# Side chains at a minibinder's interface with a glycine cleavage H protein

The binder covers a surface of strands, loops and helical edges, where acidic side chains lie among hydrophobic patches and a few lysines. It belongs to the probable glycine cleavage system H protein of Candidatus Marsarchaeota.

Target sequence: MTLVPQNLLYSKEHEWLRVDDSQKALCTVGITDYAQAKLGDIVVVELPKVGSRVEFMKPAANIESFKAVSEVYSPITGEVVEVNQKVVQDPGVVNRDPYGEGWLFKVRATKLEEETRLLLDANAYQKLIGEMS

The 93-residue minibinder meets it with three helices and a C-terminal loop.

Starting sequence: GEEELKAVQLPLILQVREIAKEYGLSMDQQEELLAAALRQARYRHFEAQGGPAGEEARREYEREEREIREAQAFQRERRERFLRRERGEEPYR

Backbone model:
């Protein structure tokens, strides 16, 4: 059974977005439980640089597992303000806790309202991955 | 077992990553190289445990091959959708 927290937004490409502070447009990004399960054990995570710009649904990070190489698309446009060094040091945390300690990077969004309207809520995302199963 | 296989596979994954960066490989090229390296590592590992003899050993090898194909298909489909968006063929809605 895959976990899909109710308080997150989701891309169709299996990234999640948490709006941490809507007033400051601060968001956290990671990959879903569905995605980590499909990739298997993760061994390399490459994160964007703090201060760099990421763009909606364009490559922002890379993940490599024992089975495949995958890009992480950013579900939000903005400036990277923080990256999770723990996942660089211990990539397996993405598998163990994809929505908590396995977060990847934080963004100060520049198009928050516009782009969050393009994302799925948990119910819509659950429907998407149910159709894929 | 599985931990021993991962210990063999990790250096190969890192090597493929460096090759892809050095030669400017596309994501498809990197995926093909990774698939070949991982398959070779699995074959050697399976052979070291007594080869493909026995039904259980054969089923384990086939199961792992299927899981790798599924992971690669998952990633390839995501990448193809991204490329279509970049070409203007399928905008993100």
């Amino acid at each position: 059974m895959t976990l899909v927290p109710q308080n997150l937004l989701y891309s169709k490409e299996h990234e999640w977005l948490r709006v941490d502070d809507s007033q400051k447009a601060l968001c956290t990004v990671g990959i879903t439980d569905y995605a980590q399960a499909k990739l298997g054990d993760i061994v390399v995570v490459e994160l964007p640089k703090v201060g760099s710009r990421v763009e909606f649904m364009k490559p922002a990070a890379n993940i490599e597992s024992f089975k495949a190489v995958s890009e992480v698309y950013s579900p939000i446009t903005g400036e990277v303000v923080e990256v999770n060094q723990k996942v660089v040091q211990d990539p397996g945390v993405v598998n163990r806790d994809p929505y908590g300690e396995g977060w990847l990077f934080k963004v100060r969004a520049t198009k928050l309202e516009e782009e969050t309207r393009l994302l799925l809520d948990a119910n819509a995302y659950q429907k998407l991955i149910g159709e894929m199963s | 077992g599985e931990e021993e296989l991962k210990a063999v596979q990790l250096p190969l994954i890192l090597q493929v990553r460096e090759i892809a960066k050095e030669y400017g490989l596309s994501m498809d090229q990197q995926e093909e190289l990774l698939a070949a390296a991982l398959r070779q590592a699995r074959y050697r590992h399976f052979e070291a445990q007594g080869g493909p003899a026995g039904e259980e050993a054969r089923r384990e090898y086939e199961r792992e091959e299927r899981e790798i194909r599924e992971a690669q298909a998952f990633q390839r489909e995501r990448r193809e959708r991204f490329l279509r968006r970049e070409r203007g063929e399928e905008p993100y809605r």

All structures and outcomes here are computed predictions, untested by experiment. Each variant adds one binder mutation to the baseline, the best design so far.

## Q30R

The predicted affinity conferred by Q30R exceeds that of the starting design. On helix 2, the glutamine rests against target V69, whereas arginine forms salt bridges with target E46 and E64. Binder R17 gives up target E64, but pairing one cation with both carboxylates probably repays that. Q30R enters the baseline.

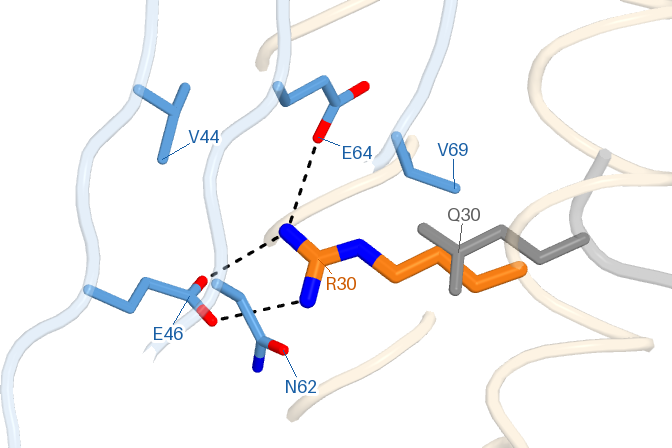
Q30R, with the old side chain in gray, the new one in orange, and target V44, E46, N62, E64 and V69 in blue. Here and below, any dashes link polar atoms that lie close in one sampled model; some don't hold up in repeat predictions, and the text doesn't count them.

## R79E

With R79E, the binder is predicted to bind worse. This helix 3 arginine pairs with target E71, while glutamate only grazes target Y73. Losing the bridge and bringing an acid near another acid likely both hurt, so R79 stays.

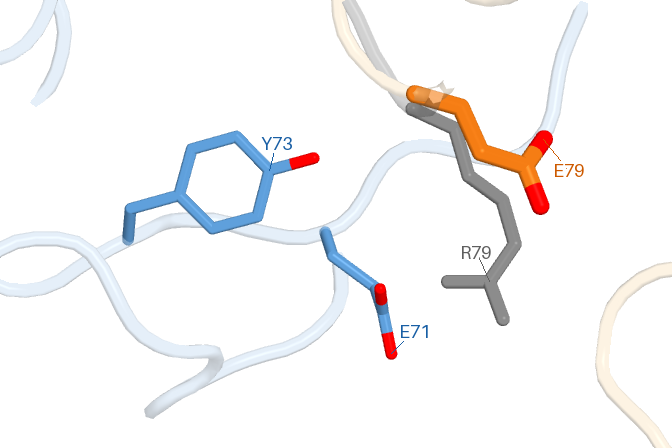
R79E beside target E71 and Y73.

## E86K

Judged against the baseline, E86K makes little difference to predicted binding. The salt bridge from helix 3 to target K58 disappears, and lysine finds no lasting partner. That bridge seems to be worth little, though the baseline keeps E86.

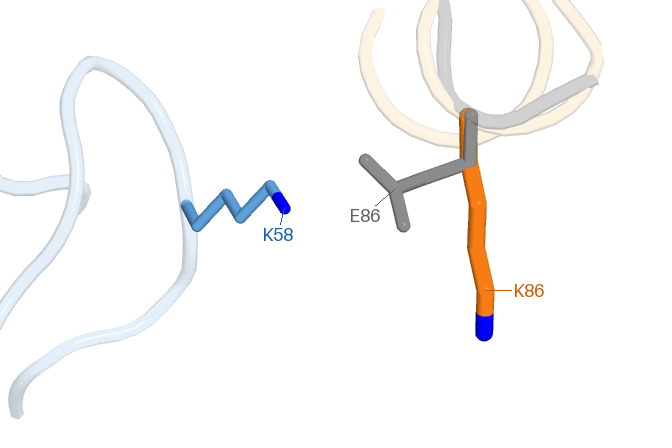
E86K beside target K58.

## L14K

The modelled affinity of L14K trails the baseline's, and the mutation is dropped. The helix 1 leucine only brushes target V43 and V44, and lysine makes no stable contact. Placing a charge beside those valines may be costly, as may the packing lost elsewhere against target A68 and V69.

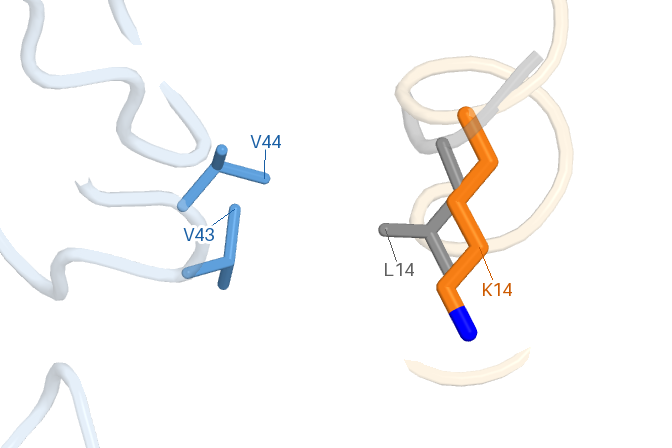
L14K near target V43 and V44.

## Y92R

With Y92R, the binder is expected to bind about as well as before. In the terminal loop, tyrosine hydrogen-bonds to the target's K12 backbone and lies against its K12, F56, M57 and L118. Arginine keeps F56 and L118 and bridges to target E114 and E115, but approaches the like charge of target K111. The trade appears even, and Y92 stays.

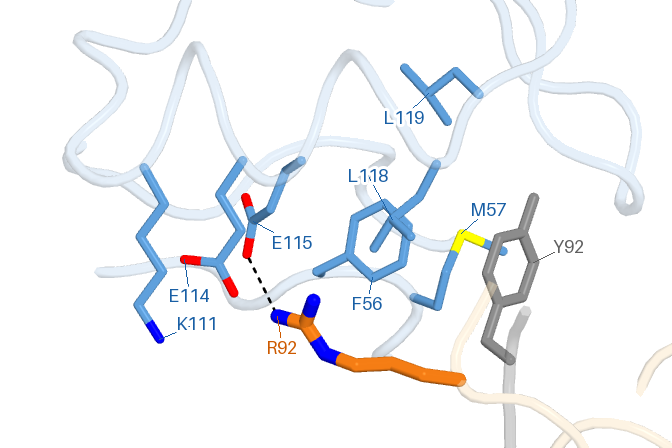
Y92R among target F56, M57, K111, E114, E115 and L118.

## R85F

Against the baseline, R85F diminishes predicted binding and is set aside. The helix 3 arginine bridges to target E13 and hydrogen-bonds to the backbone of target M57. Phenylalanine can do neither, and its glancing contact with target F56 and M57 is apparently poor compensation.

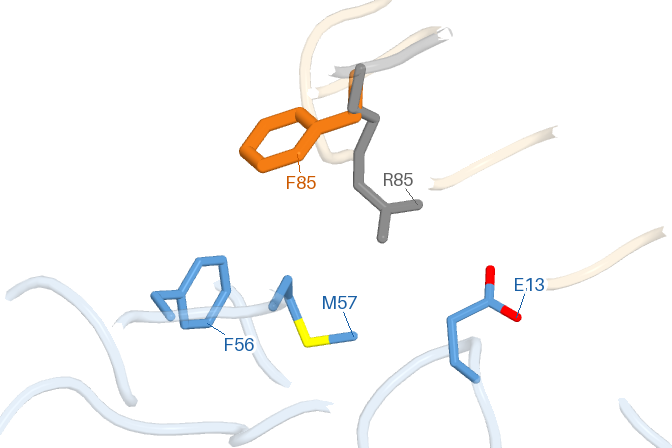
R85F with target E13, F56 and M57.

## R93M

The computed affinity of R93M roughly equals the baseline's. At the binder's C-terminus, methionine removes a positive charge near target K12 and settles against target L118. Both look helpful, so the contacts don't explain the flat result. R93 remains.

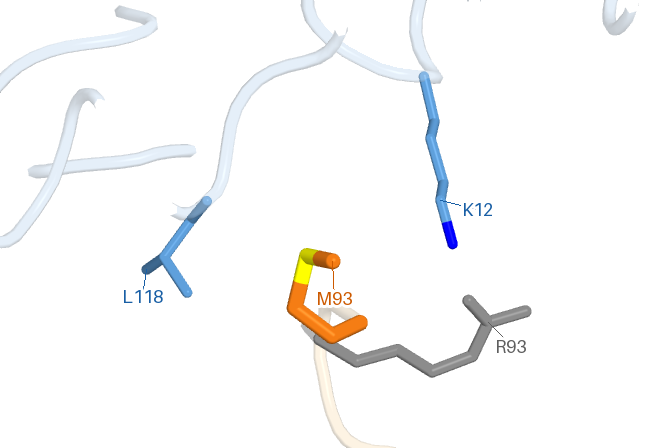
R93M near target K12 and L118.

## I13R

With I13R, the binder ends up weaker in the prediction. The helix 1 isoleucine sits against target V43, E64 and F66. Arginine keeps V43 and F66, bridges to E64 and hydrogen-bonds to the target's S65 backbone, yet binder E31, L34 and L38 lose packing contacts. The longer, charged side chain may disturb the seating of helix 2, and it is not kept.

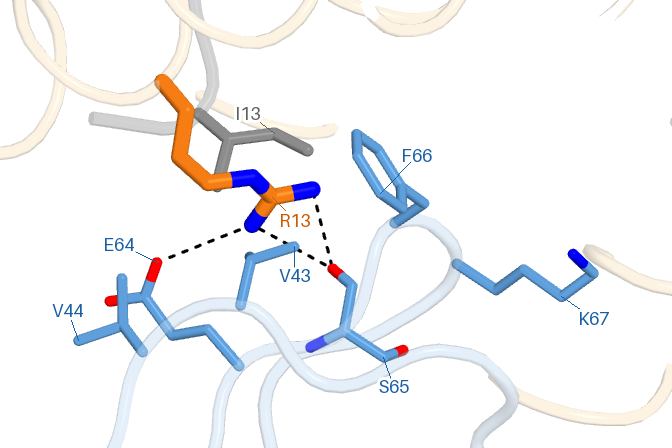
I13R against target V43, E64, S65 and F66.

## I13E

Relative to the baseline, I13E reduces predicted binding. Glutamate merely skims target V43 and S65, and binder L34 and L38 again lose packing. Since either charge does harm, the site probably suits a compact hydrophobic residue. I13 stays.

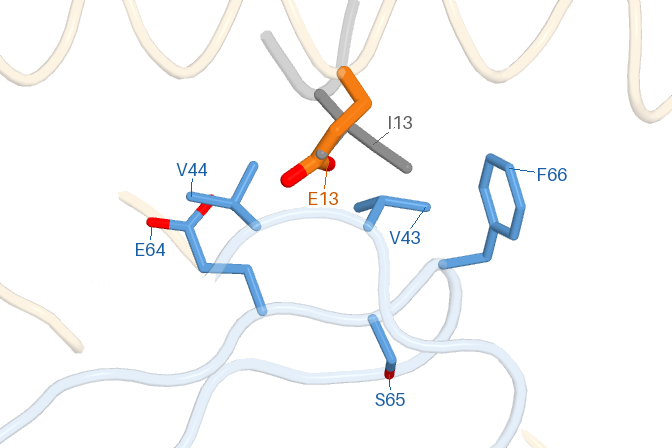
I13E against target V43, E64, S65 and F66.

## Q75H

The predicted affinity of Q75H is about level with the baseline's. On helix 3, histidine preserves glutamine's hydrogen bond to target S70 and adds packing against target L39 and A68. Contacts lost by binder E31, L34 and L38 may cancel the gain, and Q75 is retained.

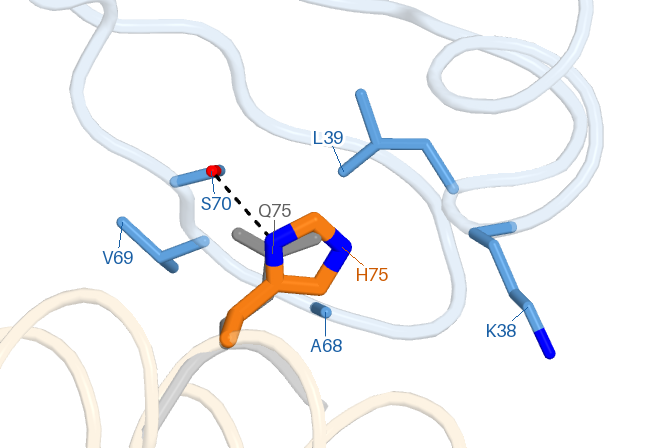
Q75H among target L39, A68 and S70.

## E31Q

With E31Q, the binder is predicted to bind better. The helix 2 glutamate simply leans on target V69; glutamine also reaches target A68 and hydrogen-bonds to the V69 backbone. An amide can donate a hydrogen bond where a carboxylate cannot, and shedding negative charge probably suits this acidic surface. Elsewhere, binder F74 gains packing against target A35 and L39, while binder Q75 loses its bond to target S70. E31Q joins Q30R in the baseline.

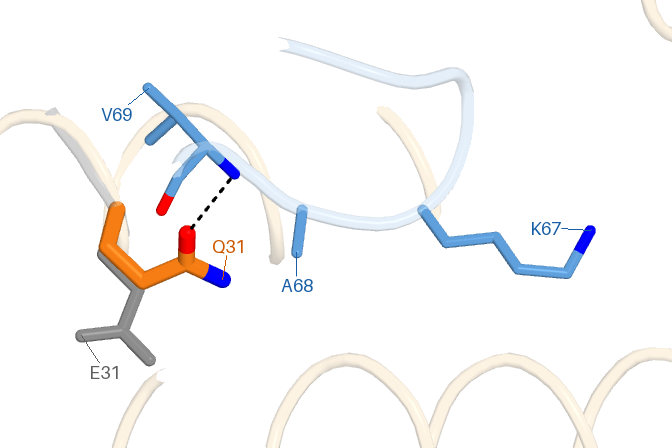
E31Q alongside target K67, A68 and V69.

## F82Y

Judged against the new baseline, F82Y leaves modelled binding essentially unchanged. Either ring on helix 3 lies against target P59 and Y73, and tyrosine also touches target K58. The hydroxyl seems to add little, so F82 stays.

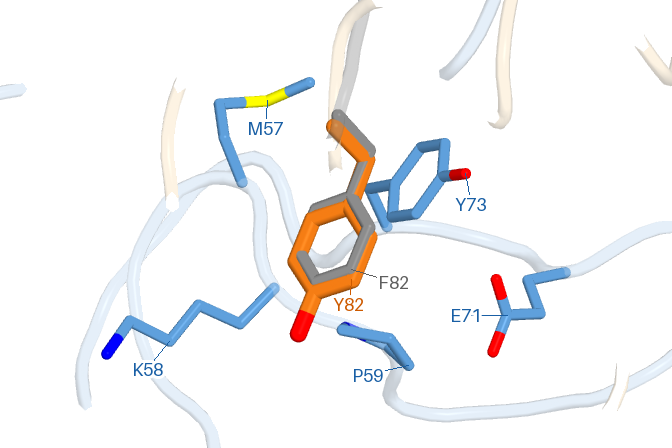
F82Y with target K58, P59 and Y73.

## G54N

The expected affinity of G54N about matches the baseline's. Neither residue at this binder loop position makes lasting contact with the target, which plausibly explains the indifference. Glycine remains.

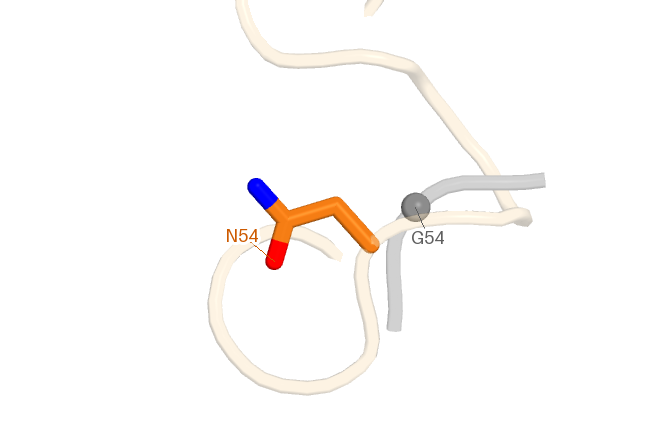
G54N, with no target residue close enough to draw.

## I68A

With I68A, the binder comes out stronger in the prediction. The helix 3 isoleucine presses against target K67, which alanine scarcely reaches, and binder K6 gains packing against target D41. The contacts don't readily explain the improvement, though less bulk might let the target's K67 loop settle more comfortably. I68A is carried forward.

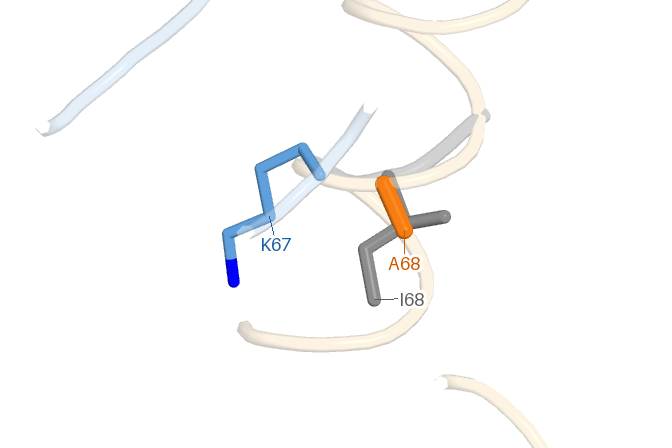
I68A beside target K67.

## K6R

Compared with that baseline, K6R brings no clear change in predicted binding. Both helix 1 residues bridge to target D41 and rest against target D41 and F66. Either cation appears to serve, and K6 is kept.

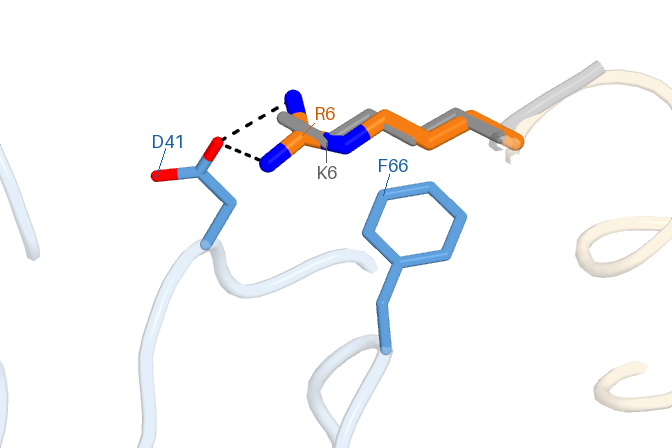
K6R with target D41 and F66.

## R78K

The computed affinity of R78K is on a par with the baseline's. On helix 3, lysine preserves the bridge to target E15, the hydrogen bonds to the target's E13 and E71 backbones and the contacts with its Y73. It loses the bridge to target E13 and the bond to target S70. Enough of the network apparently survives, but R78 stays.

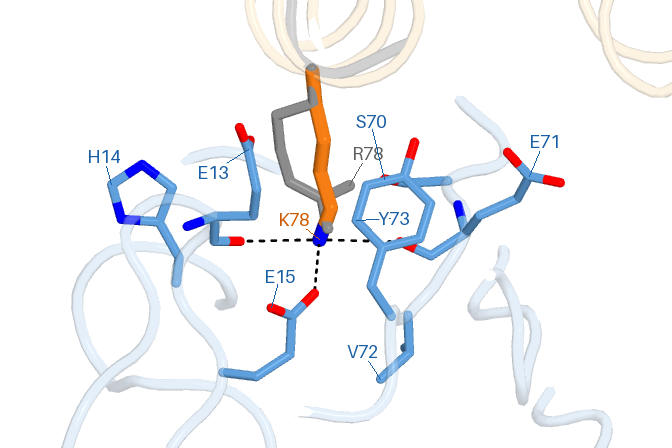
R78K among target E13, E15, S70, E71 and Y73.

## E86Q

With E86Q, predicted binding ends up much as before, and the mutation is not adopted. The neutral amide gives up the bridge to target K58 without replacing it, again suggesting that this pair is dispensable.

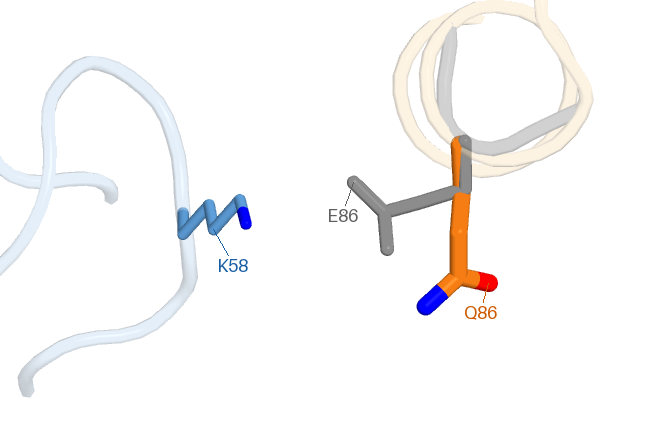
E86Q near target K58.

## R30Y

Set against the baseline, R30Y weakens predicted binding. Tyrosine still touches target V69 and hydrogen-bonds to target E64, but the salt bridges to target E46 and E64 are gone. Positive charge looks like the useful feature here, and R30 stays.

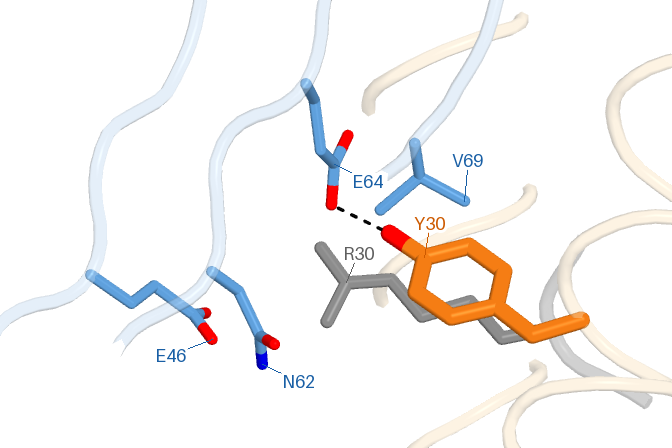
R30Y facing target E46, N62, E64 and V69.

## E86D

The modelled affinity of E86D roughly equals the baseline's. The shorter aspartate hardly reaches target K58 and loses the salt bridge. As with lysine and glutamine, no cost is apparent, and E86 remains.

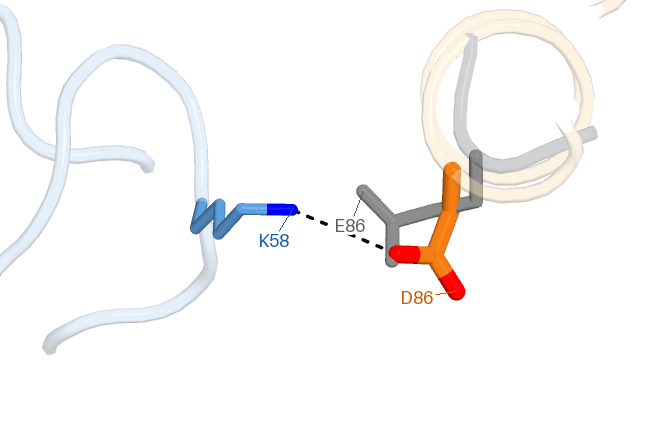
E86D with target K58.

## The design with Q30R, E31Q and I68A

The best design of the series carries these three mutations and is predicted to bind far better than the start.

Final sequence: GEEELKAVQLPLILQVREIAKEYGLSMDQRQELLAAALRQARYRHFEAQGGPAGEEARREYEREEREAREAQAFQRERRERFLRRERGEEPYR

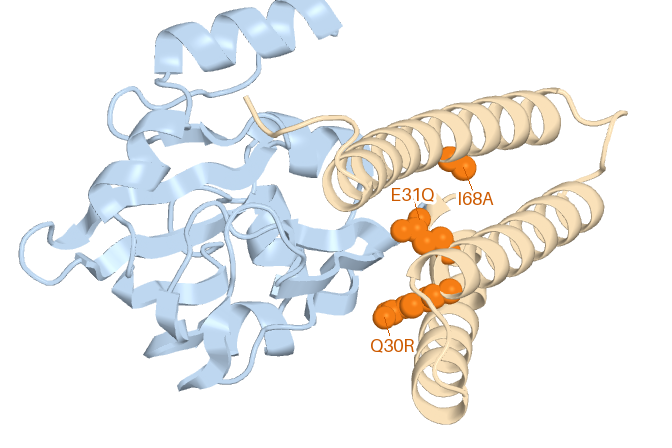
The final complex, with the target pale blue, the binder pale orange and the side chains changed by Q30R, E31Q and I68A as orange spheres.

## What this target wants from a binder

The predictions favor cations facing the target's glutamates: binder R30 against E46 and E64, R79 against E71, and R85 against E13. Aromatic replacements at 30 and 85, or an acid at 79, weaken modelled binding. Binder positions 6 and 78 accept either lysine or arginine.

Beside target V43, the models prefer hydrophobic residues at binder positions 13 and 14. Charge is best avoided there, even when it adds a salt bridge. Along the target's K67 to V69 stretch, they favor a neutral hydrogen-bonding amide at binder position 31 and a small side chain at binder position 68.

Binder F74 and F82 supply aromatic packing, although F74 is never varied and F82 is exchanged only for tyrosine. Binder positions 54, 75, 86, 92 and 93 tolerate the substitutions tried, with no clear predicted gain.